# Changes to a minibinder against an Ophiocordyceps cell wall protein

The target is a cell wall protein from an unclassified Ophiocordyceps.

Target sequence: MKFSAQISLFVLAATGAFANYAPSSNEASKEAPKDSLNDYVNQASPIKPFLHQIKSALKGEVEAYETGKSDLEKIVSATSKAVEEISVAVKGLIGAKGSYDKNEAEIINDFIHHAHQTERRLLKVDKEILRDVAEKKLCKEFAEKMSTNLESATNFIKEILPKLPDQEYKDDLSAEQAKLIKFIQARADLYKGDNCKAGAY

Starting binder sequence: MTLIEKVFEKFKKQYGPKSSRLAAVVLAIVRERRKDKGGDPTIEELLELIKEVLEELKKELGENAEDLGAYFLYILEDIEEEQ

Backbone model:
């Protein structure tokens, strides 16, 4: 027996095989009737194209690491491309609007969590390739790219905080950004000085 | 706490109410598909079921399907590392 996809999703959430963790039936009913589920969640905003560009750049970097572990030059190229694309998209996002509504603040928060977890995953891969990077004398190049990415992330948060709709969002974003910056900093530090030199391993 | 419950609790702590509502729907479908099985799923089994549900809902979820997939993957990796 088939339900329409929108009704099936809504009925499952509302009637709850997962009731302890799903919204109440009243809340689900209140939020479902007006638009398709996709439209309900994907409201338009001028910040979304720039966030999409950043997510695509991060995805491309992850894919290069996962598929090109034996081809360090591919990883270097993907990292360089991602850093450049993120820098451009961050500037576009900053310039796109003067203030954010609650929906945009939630989108930014979800993006920062994703970016944090992506950088954490990339740090694990950096540790796996560190010897190869050092042996190919690419430590300085990787450290410079991570430092550029760190600057972009720092500037992003500094510029968007005043645009958030209230102090609660500002506090939440600042806390989550601190976690993101910690991982990007760890990546930059991994490739610096005695951590990244031939024969260190 | 079951693995599904742990995943959802971590999801709610990291993501906003809209993404968490979609995650709840995905996990409810996964739980329904497993209702006749005993025990807790493995992390690998749960991830595969989540991927299947997200693919089936891809038209309805649009870009959210890919985002949710990544969110679930990273949460499950966190859980695996804690074990």
């Amino acid at each position: 027996m088939k339900f329409s996809a929108q009704i099936s999703l809504f009925v499952l959430a509302a009637t709850g095989a997962f009731a302890n963790y799903a919204p109440s039936s009243n809340e689900a009913s209140k939020e479902a009737p007006k638009d398709s589920l996709n439209d309900y969640v994907n409201q338009a905003s001028p910040i979304k194209p720039f966030l999409h560009q950043i997510k695509s750049a991060l995805k491309g970097e992850v894919e290069a690491y996962e598929t090109g572990k034996s081809d360090l030059e591919k990883i270097v190229s993907a990292t360089s491309k991602a850093v450049e694309e993120i820098s451009v998209a961050v500037k576009g996002l900053i310039g796109a609007k003067g203030s954010y509504d609650k929906n945009e603040a939630e989108i930014i928060n979800d993006f920062i969590h994703h970016a944090h977890q992506t950088e954490r995953r990339l740090l694990k891969v950096d540790k796996e390739i560190l010897r190869d990077v050092a042996e190919k004398k690419l430590c300085k190049e990787f450290a410079e790219k991570m430092s550029t990415n760190l600057e972009s992330a720092t500037n992003f948060i500094k510029e968007i905080l005043p645009k958030l709709p209230d102090q609660e969002y500002k506090d939440d974003l600042s806390a989550e950004q601190a976690k993101l910056i910690k991982f990007i900093q760890a990546r930059a530090d991994l490739y610096k000085g005695d951590n990244c030199k031939a024969g260190a391993y | 706490m079951t693995l599904i419950e742990k995943v959802f609790e971590k999801f709610k702590k990291q993501y906003g109410p809209k993404s968490s509502r979609l995650a709840a729907v995905v996990l409810a479908i996964v739980r329904e598909r497993r209702k006749d099985k005993g025990g807790d799923p493995t992390i690998e089994e749960l991830l595969e079921l989540i991927k299947e549900v997200l693919e089936e809902l891809k038209k309805e979820l649009g870009e959210n399907a890919e985002d949710l997939g990544a969110y679930f993957l990273y949460i499950l990796e966190d859980i695996e590392e804690e074990q």

All structures and effects on binding are computed, and none is measured.

## 1. E5M, Y15N, Y71Q

In the binder, loop residue Y15 rests against target D110 and H113, Y71 (helix 4) meets target H114, and E5 (helix 1) has no lasting contact. Together, E5M, Y15N and Y71Q are predicted to weaken binding greatly. No reliable pose emerges, but the smaller amides probably cannot replace the packing of the tyrosine rings. The starting design remains the incumbent, the best design so far.

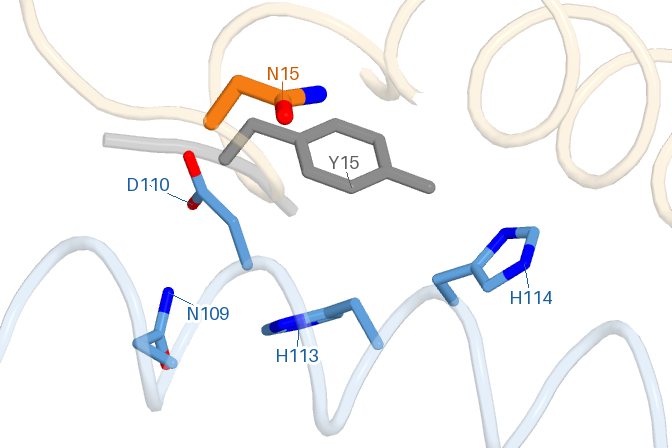
Y15N is laid onto the earlier pose near target D110 and H113, with the old side chain gray, the new one orange and target residues blue. Only one of the repeated predictions is pictured each time, with dashes for its possible hydrogen bonds; the discussion ignores those that don't recur across predictions.

## 2. Q14K, R21K, A70E

Binder Q14 (helix 1) makes a backbone hydrogen bond with target H113, R21 (helix 2) lies against target Y40, and A70 (helix 4) grazes target H114. Following Q14K, R21K and A70E, predicted affinity decreases relative to the incumbent, which is kept. The binder's placement is too uncertain to show why.

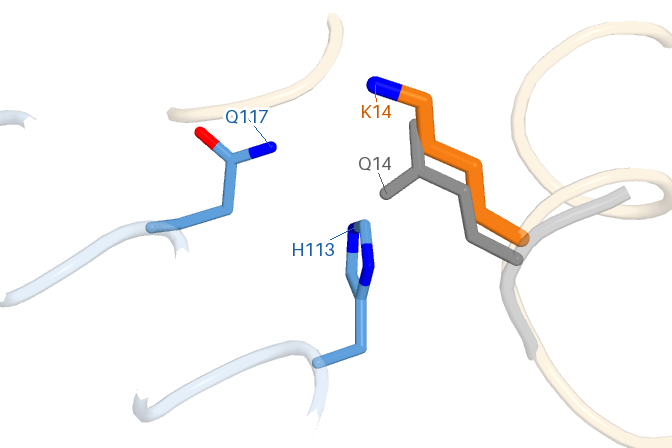
Q14K is shown with target H113 and Q117.

## 3. R21H, A28D, Y74D

On binder helix 2, R21 contacts target Y40 and A28 contacts target F18. On helix 4, Y74 lies across target Q117, T118 and R121. The candidate with R21H, A28D and Y74D shows a large gain in predicted affinity and becomes the incumbent.

Binder D74 forms a salt bridge with target R121, a hydrogen bond with H114 and a backbone hydrogen bond with Q117. Binder H21 keeps the Y40 contact, while D28 only brushes target A19. Binder K18 and D78 gain hydrogen bonds to target E106 and Q117, respectively. A carboxylate plausibly suits this basic stretch of target helix better than a ring, although Y74D is not tested alone.

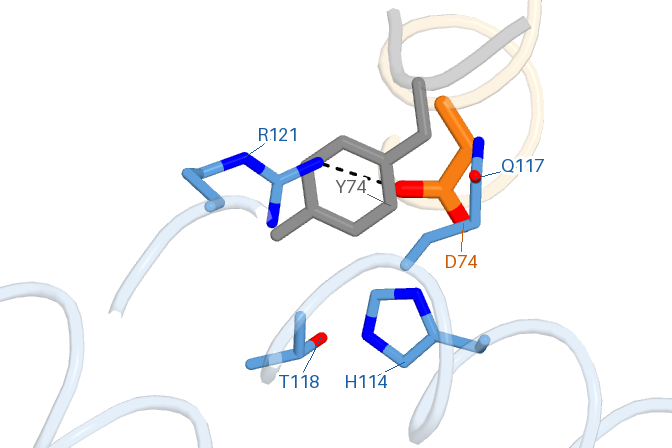
Y74D is shown with target H114, Q117, T118 and R121.

## 4. Q14W, R31E, E66R

Binder Q14 engages target H113, E66 (helix 4) pairs with target K59, and R31 (helix 2) now lacks a regular partner. After Q14W, R31E and E66R, modelled binding deteriorates sharply, and the candidate is dropped. No pose is dependable, but turning a salt bridge into a meeting of positive charges is a likely cost.

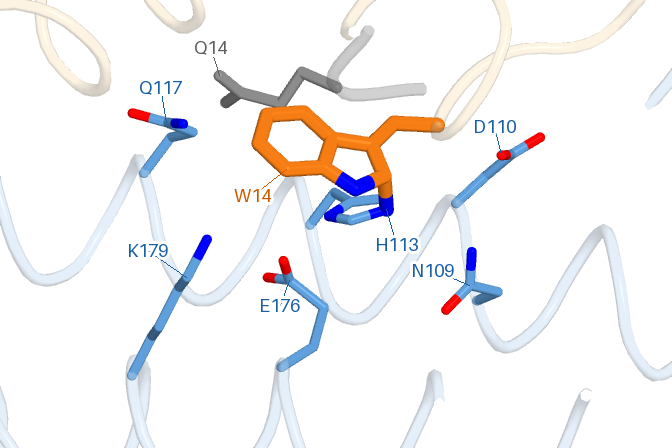
Q14W is shown with target residues including D110, H113 and Q117.

## 5. F8Y, D28S, E60F, I75Y

Binder D28, E60 (helix 3) and I75 (helix 4) skim target A19, V41 and Q117, respectively, while F8 (helix 1) has no persistent contact. With F8Y, D28S, E60F and I75Y included, the binder is expected to fall far short of the incumbent, which stays. The complex is poorly defined, and such marginal contacts do not explain the loss.

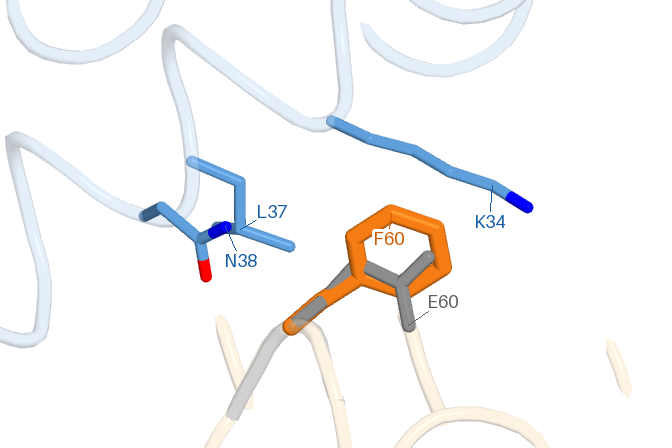
E60F is laid onto the earlier pose near target K34, L37 and N38.

## 6. Q14S, H21R, D28A, K59D

Binder Q14 contacts target H113, H21 meets target Y40, D28 lightly touches target A19, and binder K59 (helix 3) has no stable partner. Calculations indicate that Q14S, H21R, D28A and K59D together favor complex formation, and all are carried forward.

The pose shifts. Binder S14 still leans on target H113 without the backbone bond, R21 reaches target L37, and A28 and D59 make no lasting contact. Hydrogen bonds from binder K18 to target Q43 and from binder D74 to target Q117 disappear, so the contacts offer no clear reason for the gain. Of candidate 3's changes, only Y74D remains.

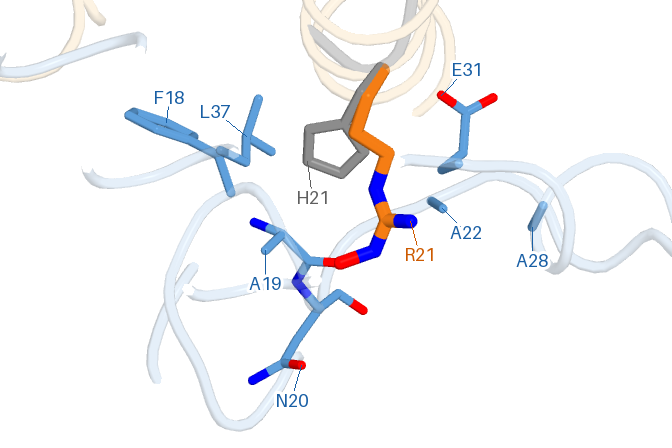
H21R is shown near target F18, A22 and L37, with the old binder laid onto the new pose.

## 7. S14K, K18S, V25I, I29K

Binder S14 touches target H113. On helix 2, K18 lies along target L37 and Y40, hydrogen-bonds to N103 and pairs with E106, whereas binder V25 and I29 are unengaged. S14K, K18S, V25I and I29K are predicted to weaken binding greatly and are discarded.

In a different pose, binder S18 bonds to target D110 instead, I25 grazes target L37, and K29 finds no partner. Binder K14 makes a backbone bond with target H113 but approaches the positive R120. That repulsion and the loss of K18's long, charged side chain may both contribute.

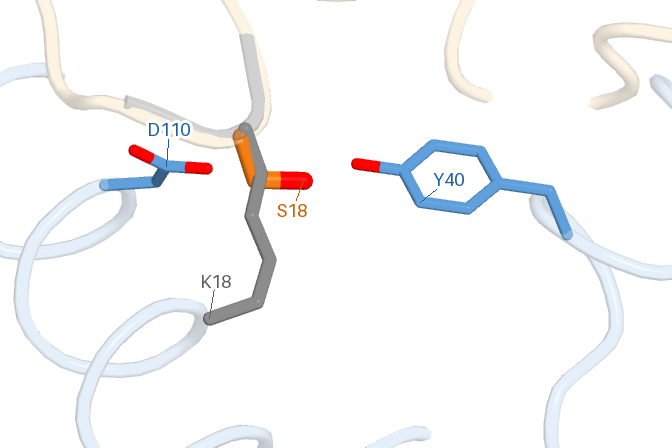
K18S is shown with target Y40 and D110, with the old binder laid onto the new pose.

## 8. R31Y, E55L, K58E

Binder R31 and the helix 3 residues E55 and K58 have no consistent target contact. Following R31Y, E55L and K58E, computed affinity falls steeply, so the incumbent stands. The pose shifts and binder Y31 settles against target S4, which does not account for the decline.

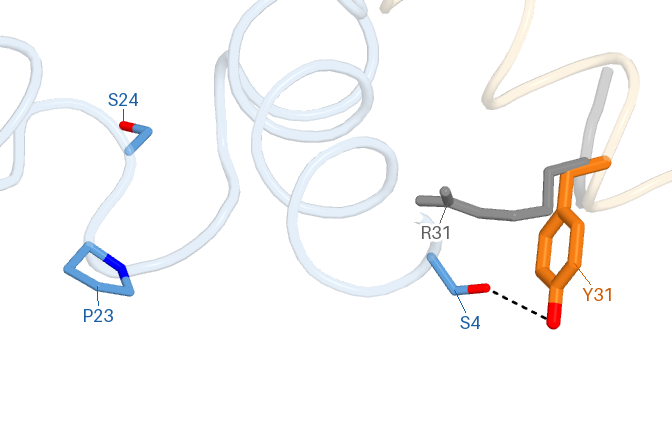
R31Y is shown with target S4, P23 and S24.

## 9. R31L, A70K, E77Q

Binder E77 (helix 4) forms a salt bridge with target R121, A70 brushes target H114, and R31 is unengaged. The candidate with R31L, A70K and E77Q shows a large loss of predicted affinity and is set aside. Its pose is uncertain, but removing an acid and adding a base probably makes helix 4 a poorer match for the positive surface opposite.

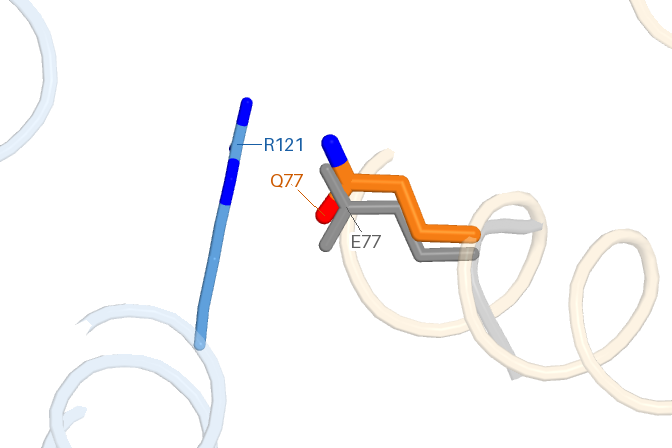
E77Q is laid onto the earlier pose beside target R121.

## 10. E55D, A70E, E81T

Binder E81 (helix 4) pairs with target R120 and K124, A70 just reaches target H114, and E55 has no regular partner. After E55D, A70E and E81T, modelled binding deteriorates, and the incumbent is retained. Binder E70 gains a hydrogen bond to target H114, but neither T81 nor D55 holds a contact. The lost salt bridges probably outweigh the new bond.

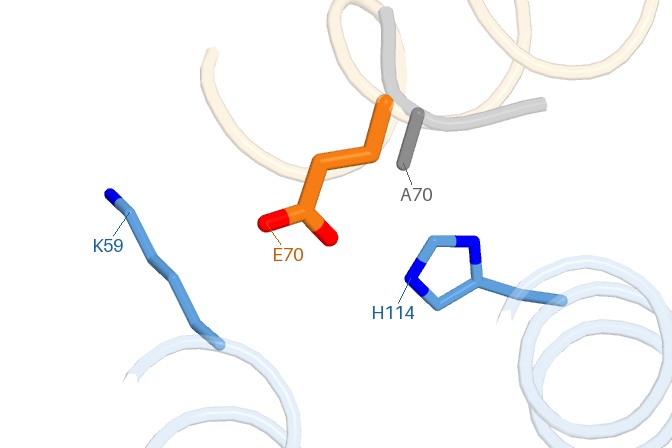
A70E is shown with target K59 and H114.

## 11. S14N, S20R, E55K, E77K

Binder S14 meets target H113 and E77 pairs with target R121, while S20 (helix 2) and E55 lack lasting contacts. With S14N, S20R, E55K and E77K, the binder is expected to trail the incumbent by a wide margin and is not kept. It cannot be placed reliably, though repulsion between binder K77 and target R121 is a plausible factor.

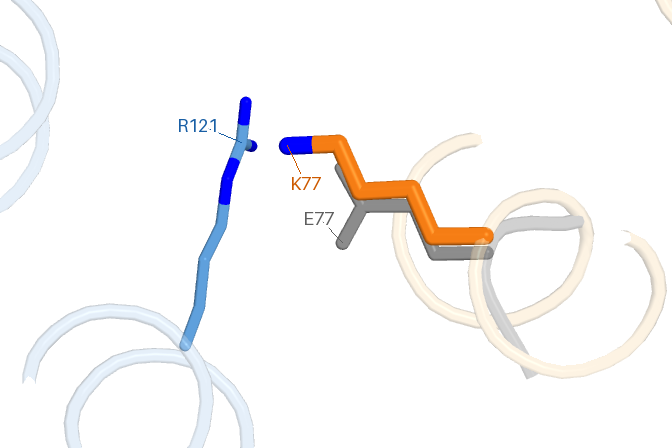
E77K is laid onto the earlier pose beside target R121.

## 12. Y15I, V25L, E77Q

Binder Y15 covers target D110 and H113, E77 pairs with target R121, and V25 is unengaged. Calculations indicate that Y15I, V25L and E77Q strongly disfavor complex formation, leaving the incumbent in place. No trustworthy pose results. Losing the ring, as in candidate 1, or the charge, as in candidate 9, could be responsible.

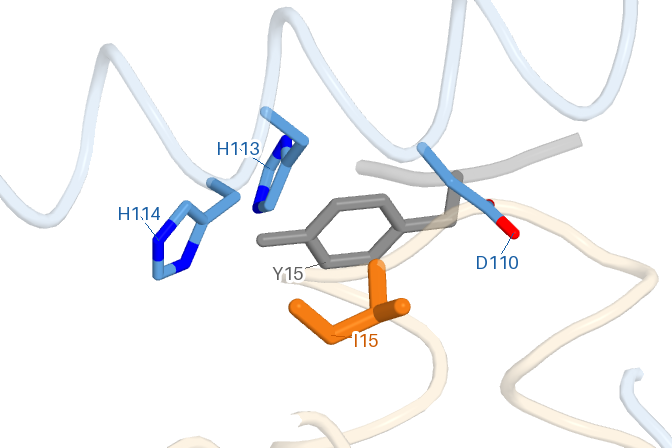
Y15I is shown with target D110, H113 and H114.

## 13. Y15F, D74R, D78R

Binder Y15 rests on target D110 and H113. On helix 4, D74 hydrogen-bonds to target H114 and D78 pairs with target R120. Y15F, D74R and D78R are predicted to weaken binding severely and are rejected. The pose is unresolved, but since phenylalanine keeps the ring, the new arginines near target R120 and R121 seem the likelier cause.

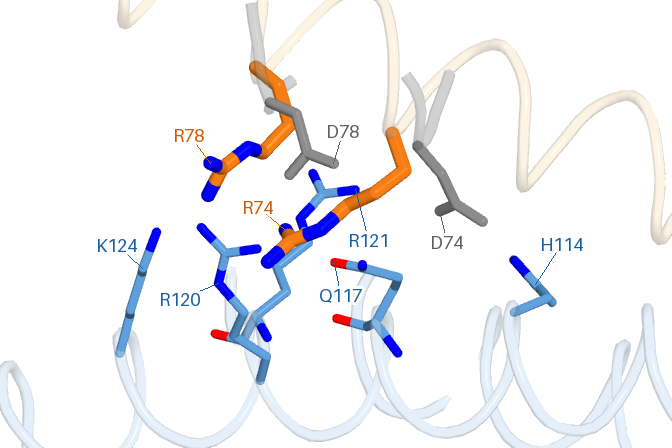
D74R and D78R are laid onto the earlier pose near target H114, Q117, R120, R121 and K124.

## 14. G16S, K18R, R31E

Binder loop residue G16 makes a backbone hydrogen bond with target D110, K18 engages target L37, Y40, N103 and E106, and binder R31 has no stable contact. Following G16S, K18R and R31E, predicted affinity increases, and this candidate becomes the incumbent.

In a shifted pose, binder S16 keeps the backbone bond, adds a hydrogen bond to target D110 and nestles against E106. Binder R18 keeps hydrogen bonds to target N103 and E106 and reaches I107 and the Y40 backbone, though it loses the E106 salt bridge and nears the positive K48. Binder E31 skims target A17 and F18, and binder R21 gains a salt bridge with target D35. The added polar bonds may explain the gain, but no change is isolated.

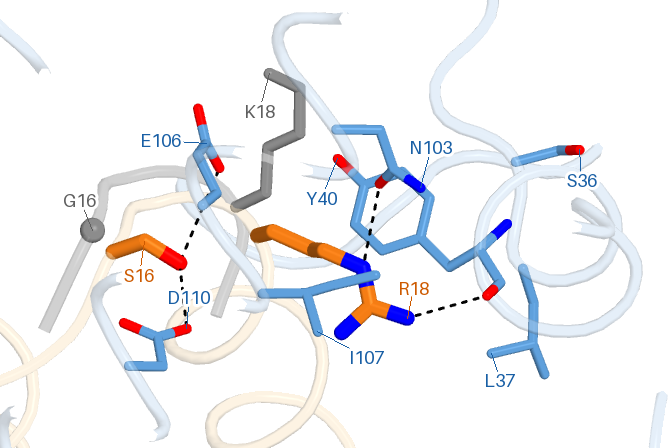
K18R and G16S are shown with target residues including Y40, N103, E106, I107 and D110.

## 15. S14H, P17K, E55F

Binder S14 lies against target H113, P17 (helix 2) grazes target E106, and E55 is unengaged. The candidate with S14H, P17K and E55F is roughly at parity in predicted affinity, so the incumbent stays. Each new residue has the same contacts as the old one, which probably explains the similar result.

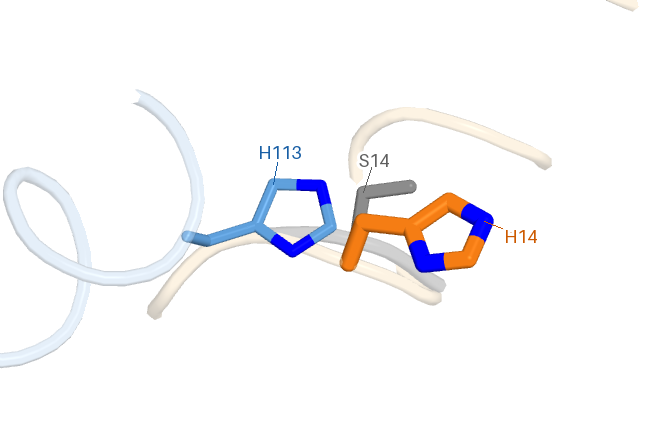
S14H is shown with target H113.

## The final design and what the target favors

Candidate 14 is the best overall, with predicted binding far stronger than at the start and a confidently modelled interface. It carries Q14S, G16S, K18R, R31E, K59D and Y74D.

Final sequence: MTLIEKVFEKFKKSYSPRSSRLAAVVLAIVEERRKDKGGDPTIEELLELIKEVLEELKDELGENAEDLGAYFLDILEDIEEEQ

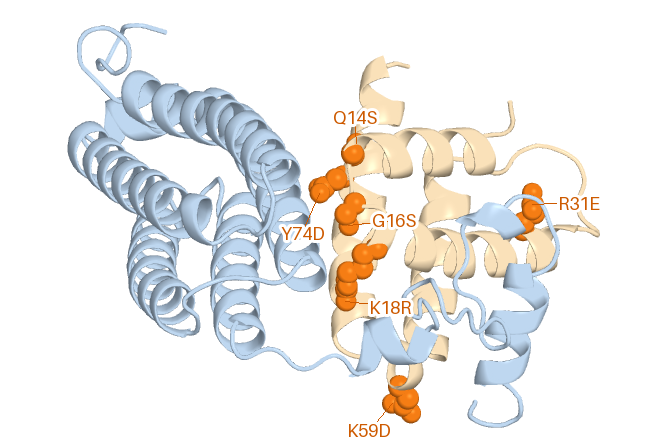
The final complex is shown with the target pale blue, the binder pale orange and side chains that differ from the start as orange spheres.

Because changes come in groups, the preferences of single positions are inferred. Above all, the predictions favor an acidic face on binder helix 4. E66 and D67 pair with target K59 and K55, D74 and E77 with target R121, D78 with target R120, and E81 with target R120 and K124.

Around target D110, H113 and H114, they favor tyrosines at binder positions 15 and 71 and small hydroxyl side chains at 16 and 19. Long basic side chains suit position 18, which reaches target N103 and E106, and position 21, which reaches target D35 and Y40. Hydrophobic binder residues I4, F8 and L27 gather on target F18, and binder D59 pairs with target K2.

The predictions disfavor candidates that neutralize or reverse the helix 4 acids, remove the ring at position 15 or shorten residue 18. Changes away from the contacts also call for caution, as candidate 8 shows.